# Tuning a minibinder against a DUF4878 domain-containing protein

The starting design is a 64-residue, three-helix minibinder aimed at a DUF4878 domain-containing protein from a Spirochaetales bacterium. Every structure, gain, loss and neutral effect described here is computed rather than measured.

Target sequence: MEDVNVKITQEEYKKTFQEVERVIEELNSIIKAGDYNRWEQYLTPMFIASVMDPENLKKINEQPLLKRNRIEIKTLHDYFMYVVVPSRASVRLDDLIFTDQNKVKAFMFVRQDPVLIYQLEKIGETWKISVW

Starting binder: EEEGFTEEERIIRARNREIERRYRRLASLSYEELVELFKDLSKEKLIIYLTIIGEQRIFEEGEQ

The binder's first helix lies across the target's strands, with its I19 and Y23 against target F107 and P114. Its third helix sets I52 beside target R88 and V115, and I58 and F59 against a helical patch around target I60. Each round mutates the best design so far, called the template.

## Round 1: E61Y

Would E61Y count as an affinity-maturing mutation?

Result: No, predicted affinity stays flat. Binder E61 forms a salt bridge with target K59, whereas tyrosine finds no lasting partner. The bridge appears dispensable, though new packing by binder F38 and F59 may compensate. The template stands.

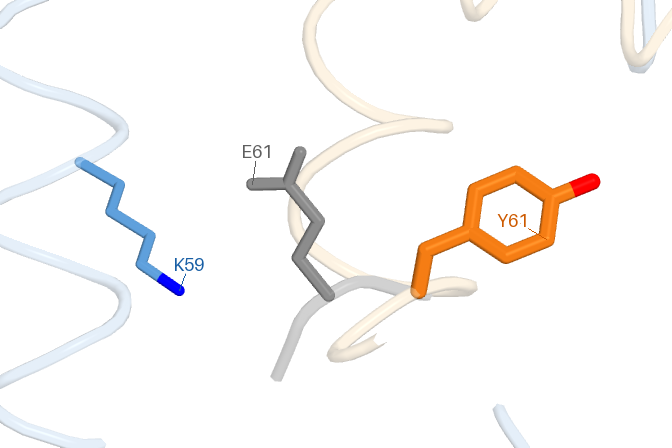
E61Y beside target K59, with the old side chain gray, the new one orange and target residues blue. Dashes in these pictures mark polar contacts in a single prediction; the text goes by what most predictions agree on, which may be fewer bonds.

## Round 2: L41Q

Would swapping the template for the L41Q variant improve our hit?

Result: No, it is a lateral move in the predictions. The loop leucine only grazes target V110 and R111. Glutamine rests against V110, and binder D40 pairs with target R111, but this brings no net benefit and the mutation is dropped.

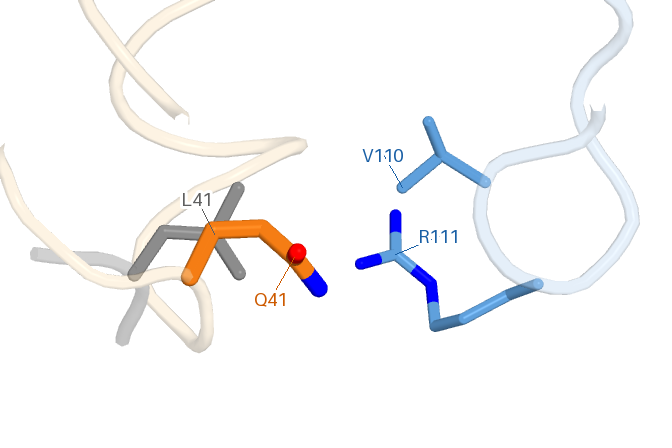
L41Q near target V110 and R111.

## Round 3: N16D + L41M + Y49E

What binding outcome is expected from N16D + L41M + Y49E?

Result: Likely far weaker than the template, which stays. In the first helix, D16 still touches target I97 but brings negative charge near target D95. M41 settles against target V110 and R111. In the third helix, Y49 covers target M108 and V110, while glutamate reaches only V110. Repulsion and a charge on a greasy surface are both plausible causes, but neither is tested alone.

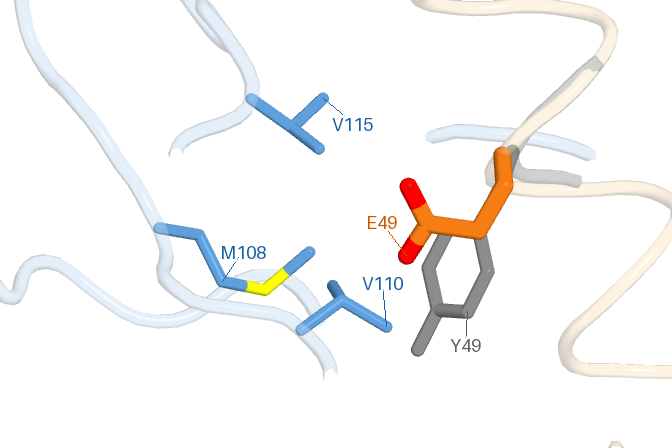
Y49E with target M108, V110 and V115.

## Round 4: I19A

Does I19A make this a weaker binder?

Result: Yes, it is predicted to be weaker, and the template is kept. Binder I19 nestles among target D95, I97, F107, F109 and P114; alanine reaches only I97. Binder R15 also loses its salt bridge to target D95. This largely hydrophobic patch seems to need more bulk than a methyl group offers.

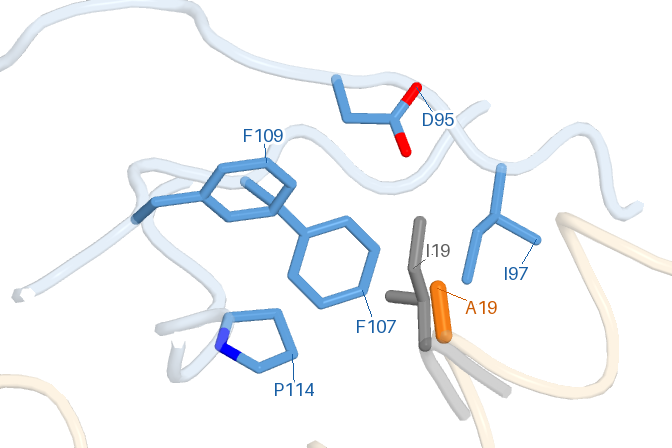
I19A among target D95, I97, F107, F109 and P114.

## Round 5: F5Y

Would F5Y mature affinity?

Result: No, computed affinity holds level. Either ring in this binder loop lies against target K7. The tyrosine adds a hydrogen bond to target N5, perhaps worth little where water can compete for it. F5 stays.

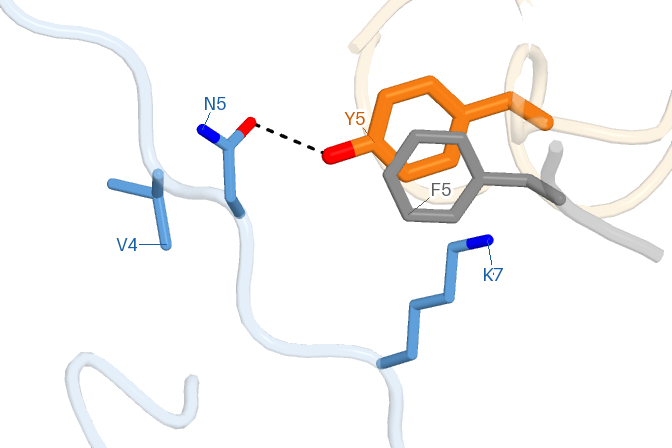
F5Y near target V4, N5 and K7.

## Round 6: Y23H

Would the Y23H variant be a better hit than the template?

Result: No, it is modelled as a sideways step. Histidine gives up the tyrosine's hydrogen bond to target K105 and makes one to the backbone of target P114. Both rings cover target F107 and L116, which may be what matters here. Y23 stays.

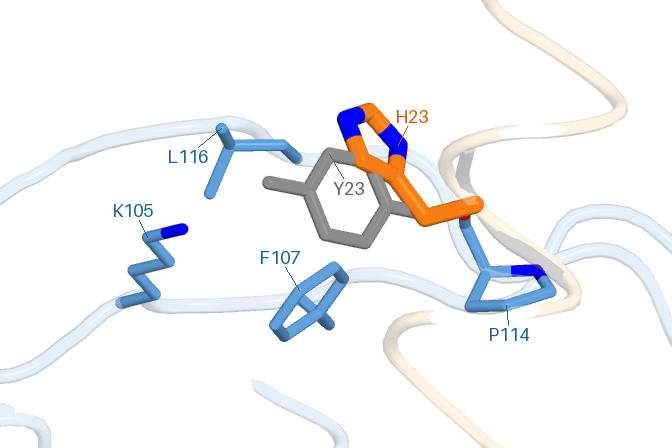
Y23H with target K105, F107, P114 and L116.

## Round 7: E8D

How is E8D expected to bind relative to the template?

Result: Likely better. Near the start of the first helix, binder E8 simply leans on target Q10. The shorter aspartate touches target T9 too, and hydrogen-bonds to both the side chain and backbone of Q10. Binder E9 also gains packing on target K7 and T9. A shorter reach seems to place the carboxylate better, and E8D enters the template.

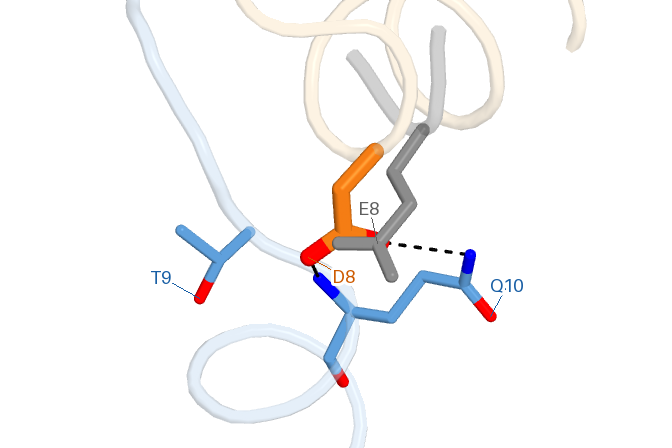
E8D beside target T9 and Q10.

## Round 8: I12V + N16S + L46A

Might I12V + N16S + L46A weaken binding?

Result: No, the prediction is in fact stronger binding. V12 keeps the isoleucine's contacts with target I8 and Q10 but lets go of target Y13. S16 retains target I97 and adds target V4. Position 46, in the third helix, has no persistent target contact either way. Smaller side chains may let the first helix sit more snugly, though no single mutation can be credited. All three join the template.

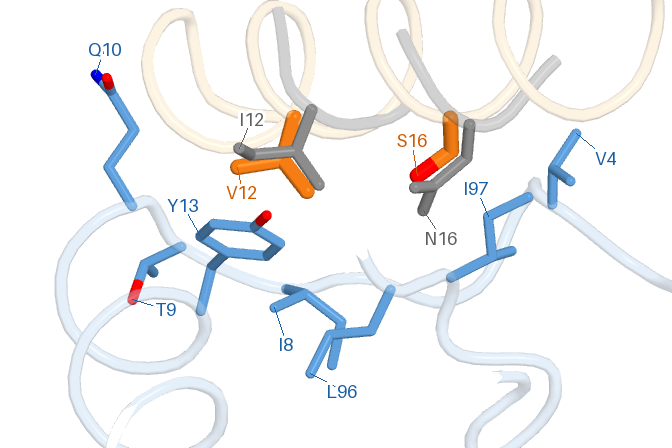
I12V and N16S with target V4, I8, Q10, Y13 and I97.

## Round 9: Y23F + I52L + F59S

Would Y23F + I52L + F59S be considered affinity-maturing?

Result: No, predicted affinity erodes sharply, so the set is discarded. F23 keeps target F107 and L116 and adds P114, while L52 has the isoleucine's partners, target S87, R88, V115 and I117. In the current template, binder F59 lies against target F47, S50, V51 and V131; serine abandons them for target W132. Losing that ring is the likeliest cause, though leucine's different shape could contribute.

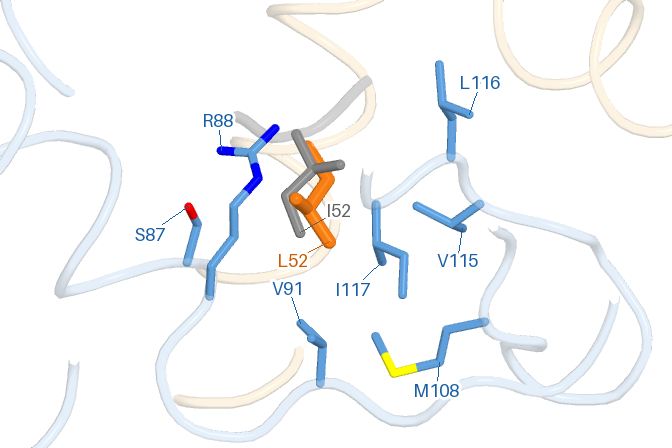
I52L with target S87, R88, V115 and I117.

## Round 10: E2D + Y23K + F59A

Would adopting E2D + Y23K + F59A improve our hit?

Result: No, it is a large predicted setback, and the template holds. Binder position 2 loses only a faint touch on target N5. K23 keeps target F107, loses L116 and puts positive charge near target K105. A59 leaves the phenylalanine's patch and meets only target W132. Either lost ring could account for the drop.

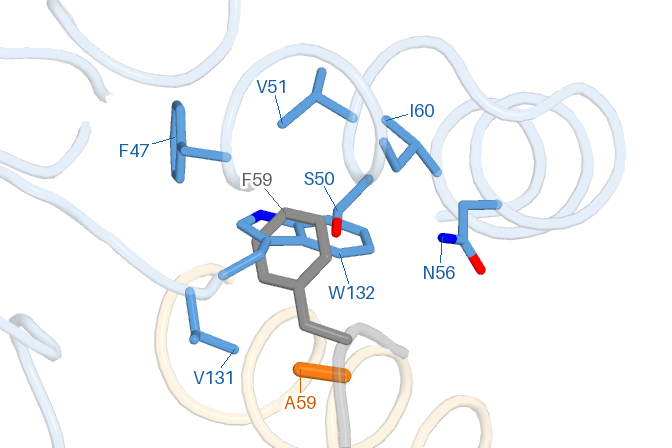
F59A with target F47, S50, V51, V131 and W132.

## Round 11: L37R

What is the expected effect of L37R on binding?

Result: Likely comparable to the template. This second-helix residue hydrogen-bonds to target R111 through its backbone, a link arginine preserves while adding a salt bridge to target D113. The cost of ordering a long, solvated side chain may cancel that gain. L37 stays.

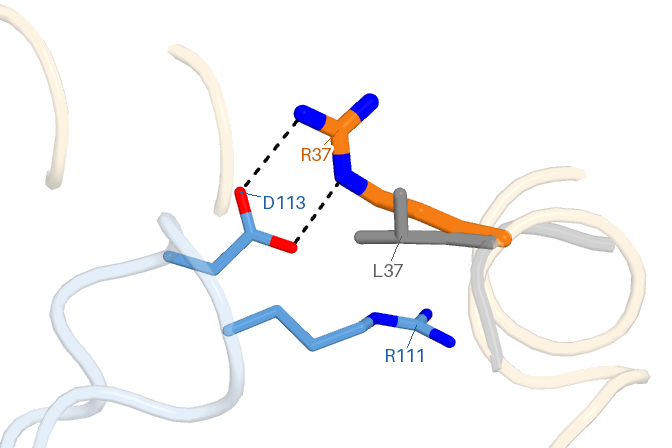
L37R beside target R111 and D113.

## Round 12: V12I + E20Q + L26A

Does V12I + E20Q + L26A leave the binder weaker?

Result: Yes, it is modelled as weaker and is not kept. All three sit in the first helix. The restored I12 regains target Y13, Q20 keeps target V4 but loses E2, and A26 loses the leucine's hold on target D113 and V115. Binder I19 also slips off target P114. Lost packing is a reasonable explanation, but the mutations' effects cannot be separated.

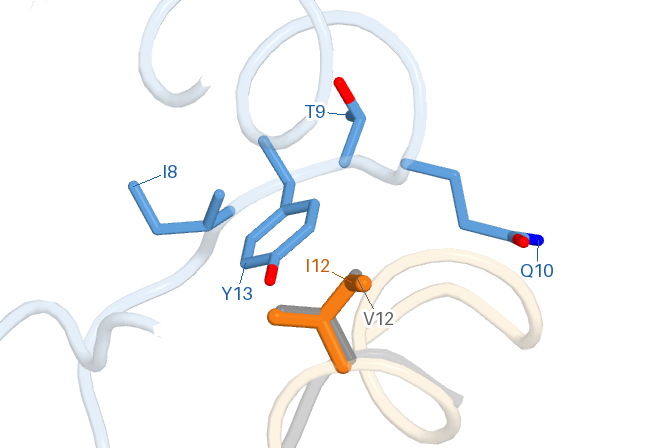
V12I with target I8, T9, Q10 and Y13.

## Round 13: I11V

Is I11V an affinity-maturing mutation?

Result: No, predicted affinity is essentially unchanged. Both side chains rest on target Q10 from the first helix, so the isoleucine's extra carbon appears to add little. The template is unaltered.

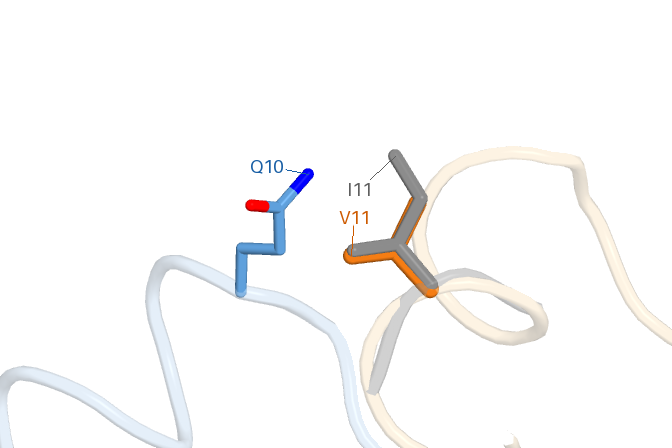
I11V beside target Q10.

## Round 14: R17M + R22E + I47A

Would the R17M + R22E + I47A variant make a better hit?

Result: No, the computed change is lateral, and the template remains. M17 keeps target V4 but loses the arginine's hydrogen bond to target N5, which binder R13 now supplies. Position 22 touches target P114 with either charge, and A47 no longer reaches target L65. These positions appear tolerant, at least in combination.

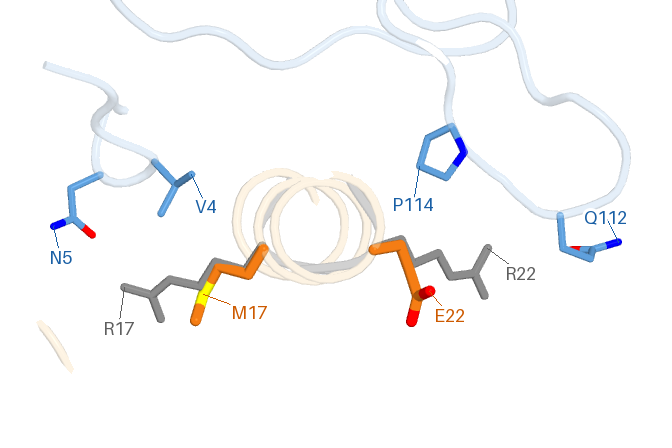
R17M and R22E with target V4, N5, Q112 and P114.

## Round 15: Y23F

What binding is expected from Y23F alone?

Result: Likely on a par with the template, which keeps its tyrosine. Phenylalanine covers target F107 and L116 just as well, so the hydroxyl looks unnecessary. This also suggests that the loss in round 9 comes from F59S, I52L or both.

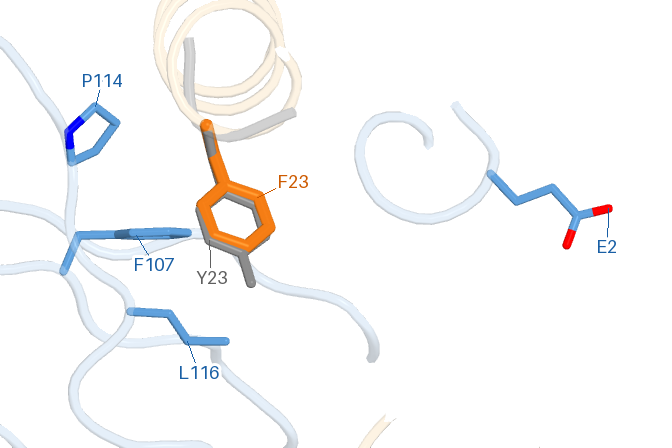
Y23F with target F107, P114 and L116.

## Round 16: D40V + I47M + E63A

Could D40V + I47M + E63A make for a weaker binder?

Result: Not weaker, just equivalent in the predictions. In the binder's loops, V40 leans on target R111, which aspartate only brushes, and A63 keeps target W132 but loses V131. M47 extends beyond target L65 to P64 and R68, while binder L37 loses its backbone bond to target R111. Gains and losses may offset each other, and the set is left out.

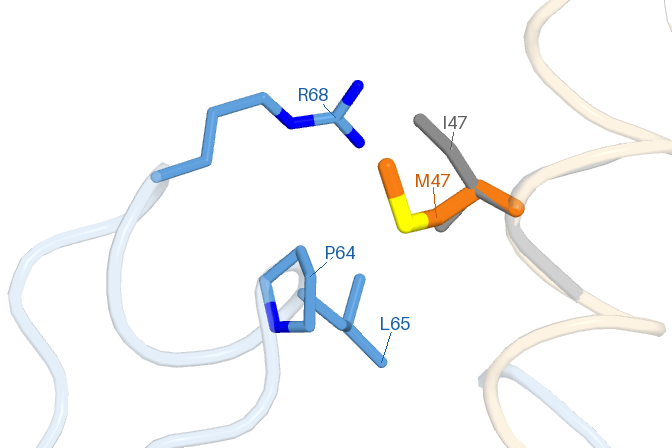
I47M with target P64, L65 and R68.

## Round 17: L37Y + I58A + F59Y

Would L37Y + I58A + F59Y mature affinity?

Result: No, modelled affinity falls steeply, and the template stays. Y37 keeps the backbone bond to target R111 and adds a hydrogen bond to target D113. A58 retains target I60 but loses N56, K59 and Q63. Y59 keeps target S50 and V51, trading F47 and V131 for I60. The end of the third helix probably fits less well, through lost bulk, the added hydroxyl or both.

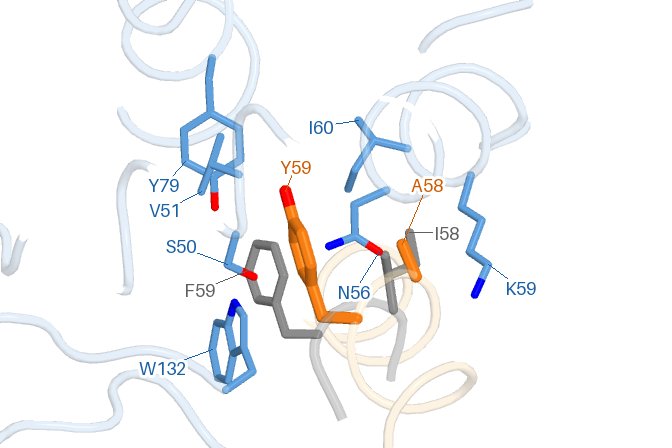
F59Y and I58A with target S50, V51, N56, K59 and I60.

## Round 18: I47S

Would replacing the template with the I47S variant improve our hit?

Result: No, it is predicted to be an even trade, so I47 stays. Isoleucine rests on target L65, which serine scarcely reaches. Together with the alanine and methionine variants, this suggests that binder position 47 contributes little.

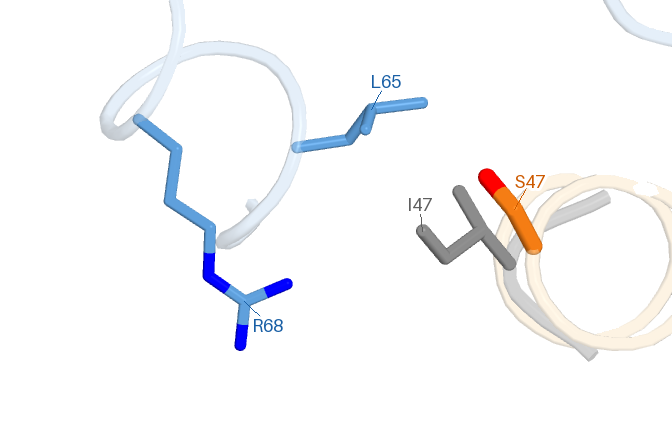
I47S near target L65 and R68.

## What this target wants from a binder

The best design overall is the template from round 8, carrying E8D + I12V + N16S + L46A. It is predicted to bind better than the start, with a confidently modelled interface.

Final binder: EEEGFTEDERIVRARSREIERRYRRLASLSYEELVELFKDLSKEKAIIYLTIIGEQRIFEEGEQ

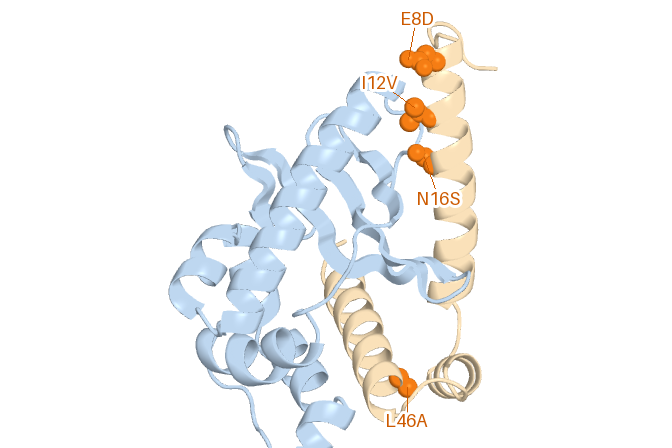
The final complex, with the target pale blue, the binder pale orange and side chains that differ from the start as orange spheres.

Along the binder's first helix, the predictions favor aspartate at 8 to hydrogen-bond with target Q10, and a bulky hydrophobic residue at 19 against target I97, F107, F109 and P114. Both positions are tested singly. Binder position 23 accepts tyrosine, phenylalanine or histidine over target F107 and L116. The smaller V12, S16 and A46 are favored as a group.

The predictions also favor keeping binder F59 against target F47, S50, V51 and V131. Every variant that replaces it fares far worse, though each carries other mutations. Similarly indirect evidence supports keeping binder L26, Y49, I52 and I58.

The modelled outcomes argue against stripping these packing side chains, and more tentatively against placing an acid near target D95, a charge on target M108 or a base near target K105. Extra polar contacts from binder positions 5 and 37 bring no predicted gain, nor does any variant tried at 47.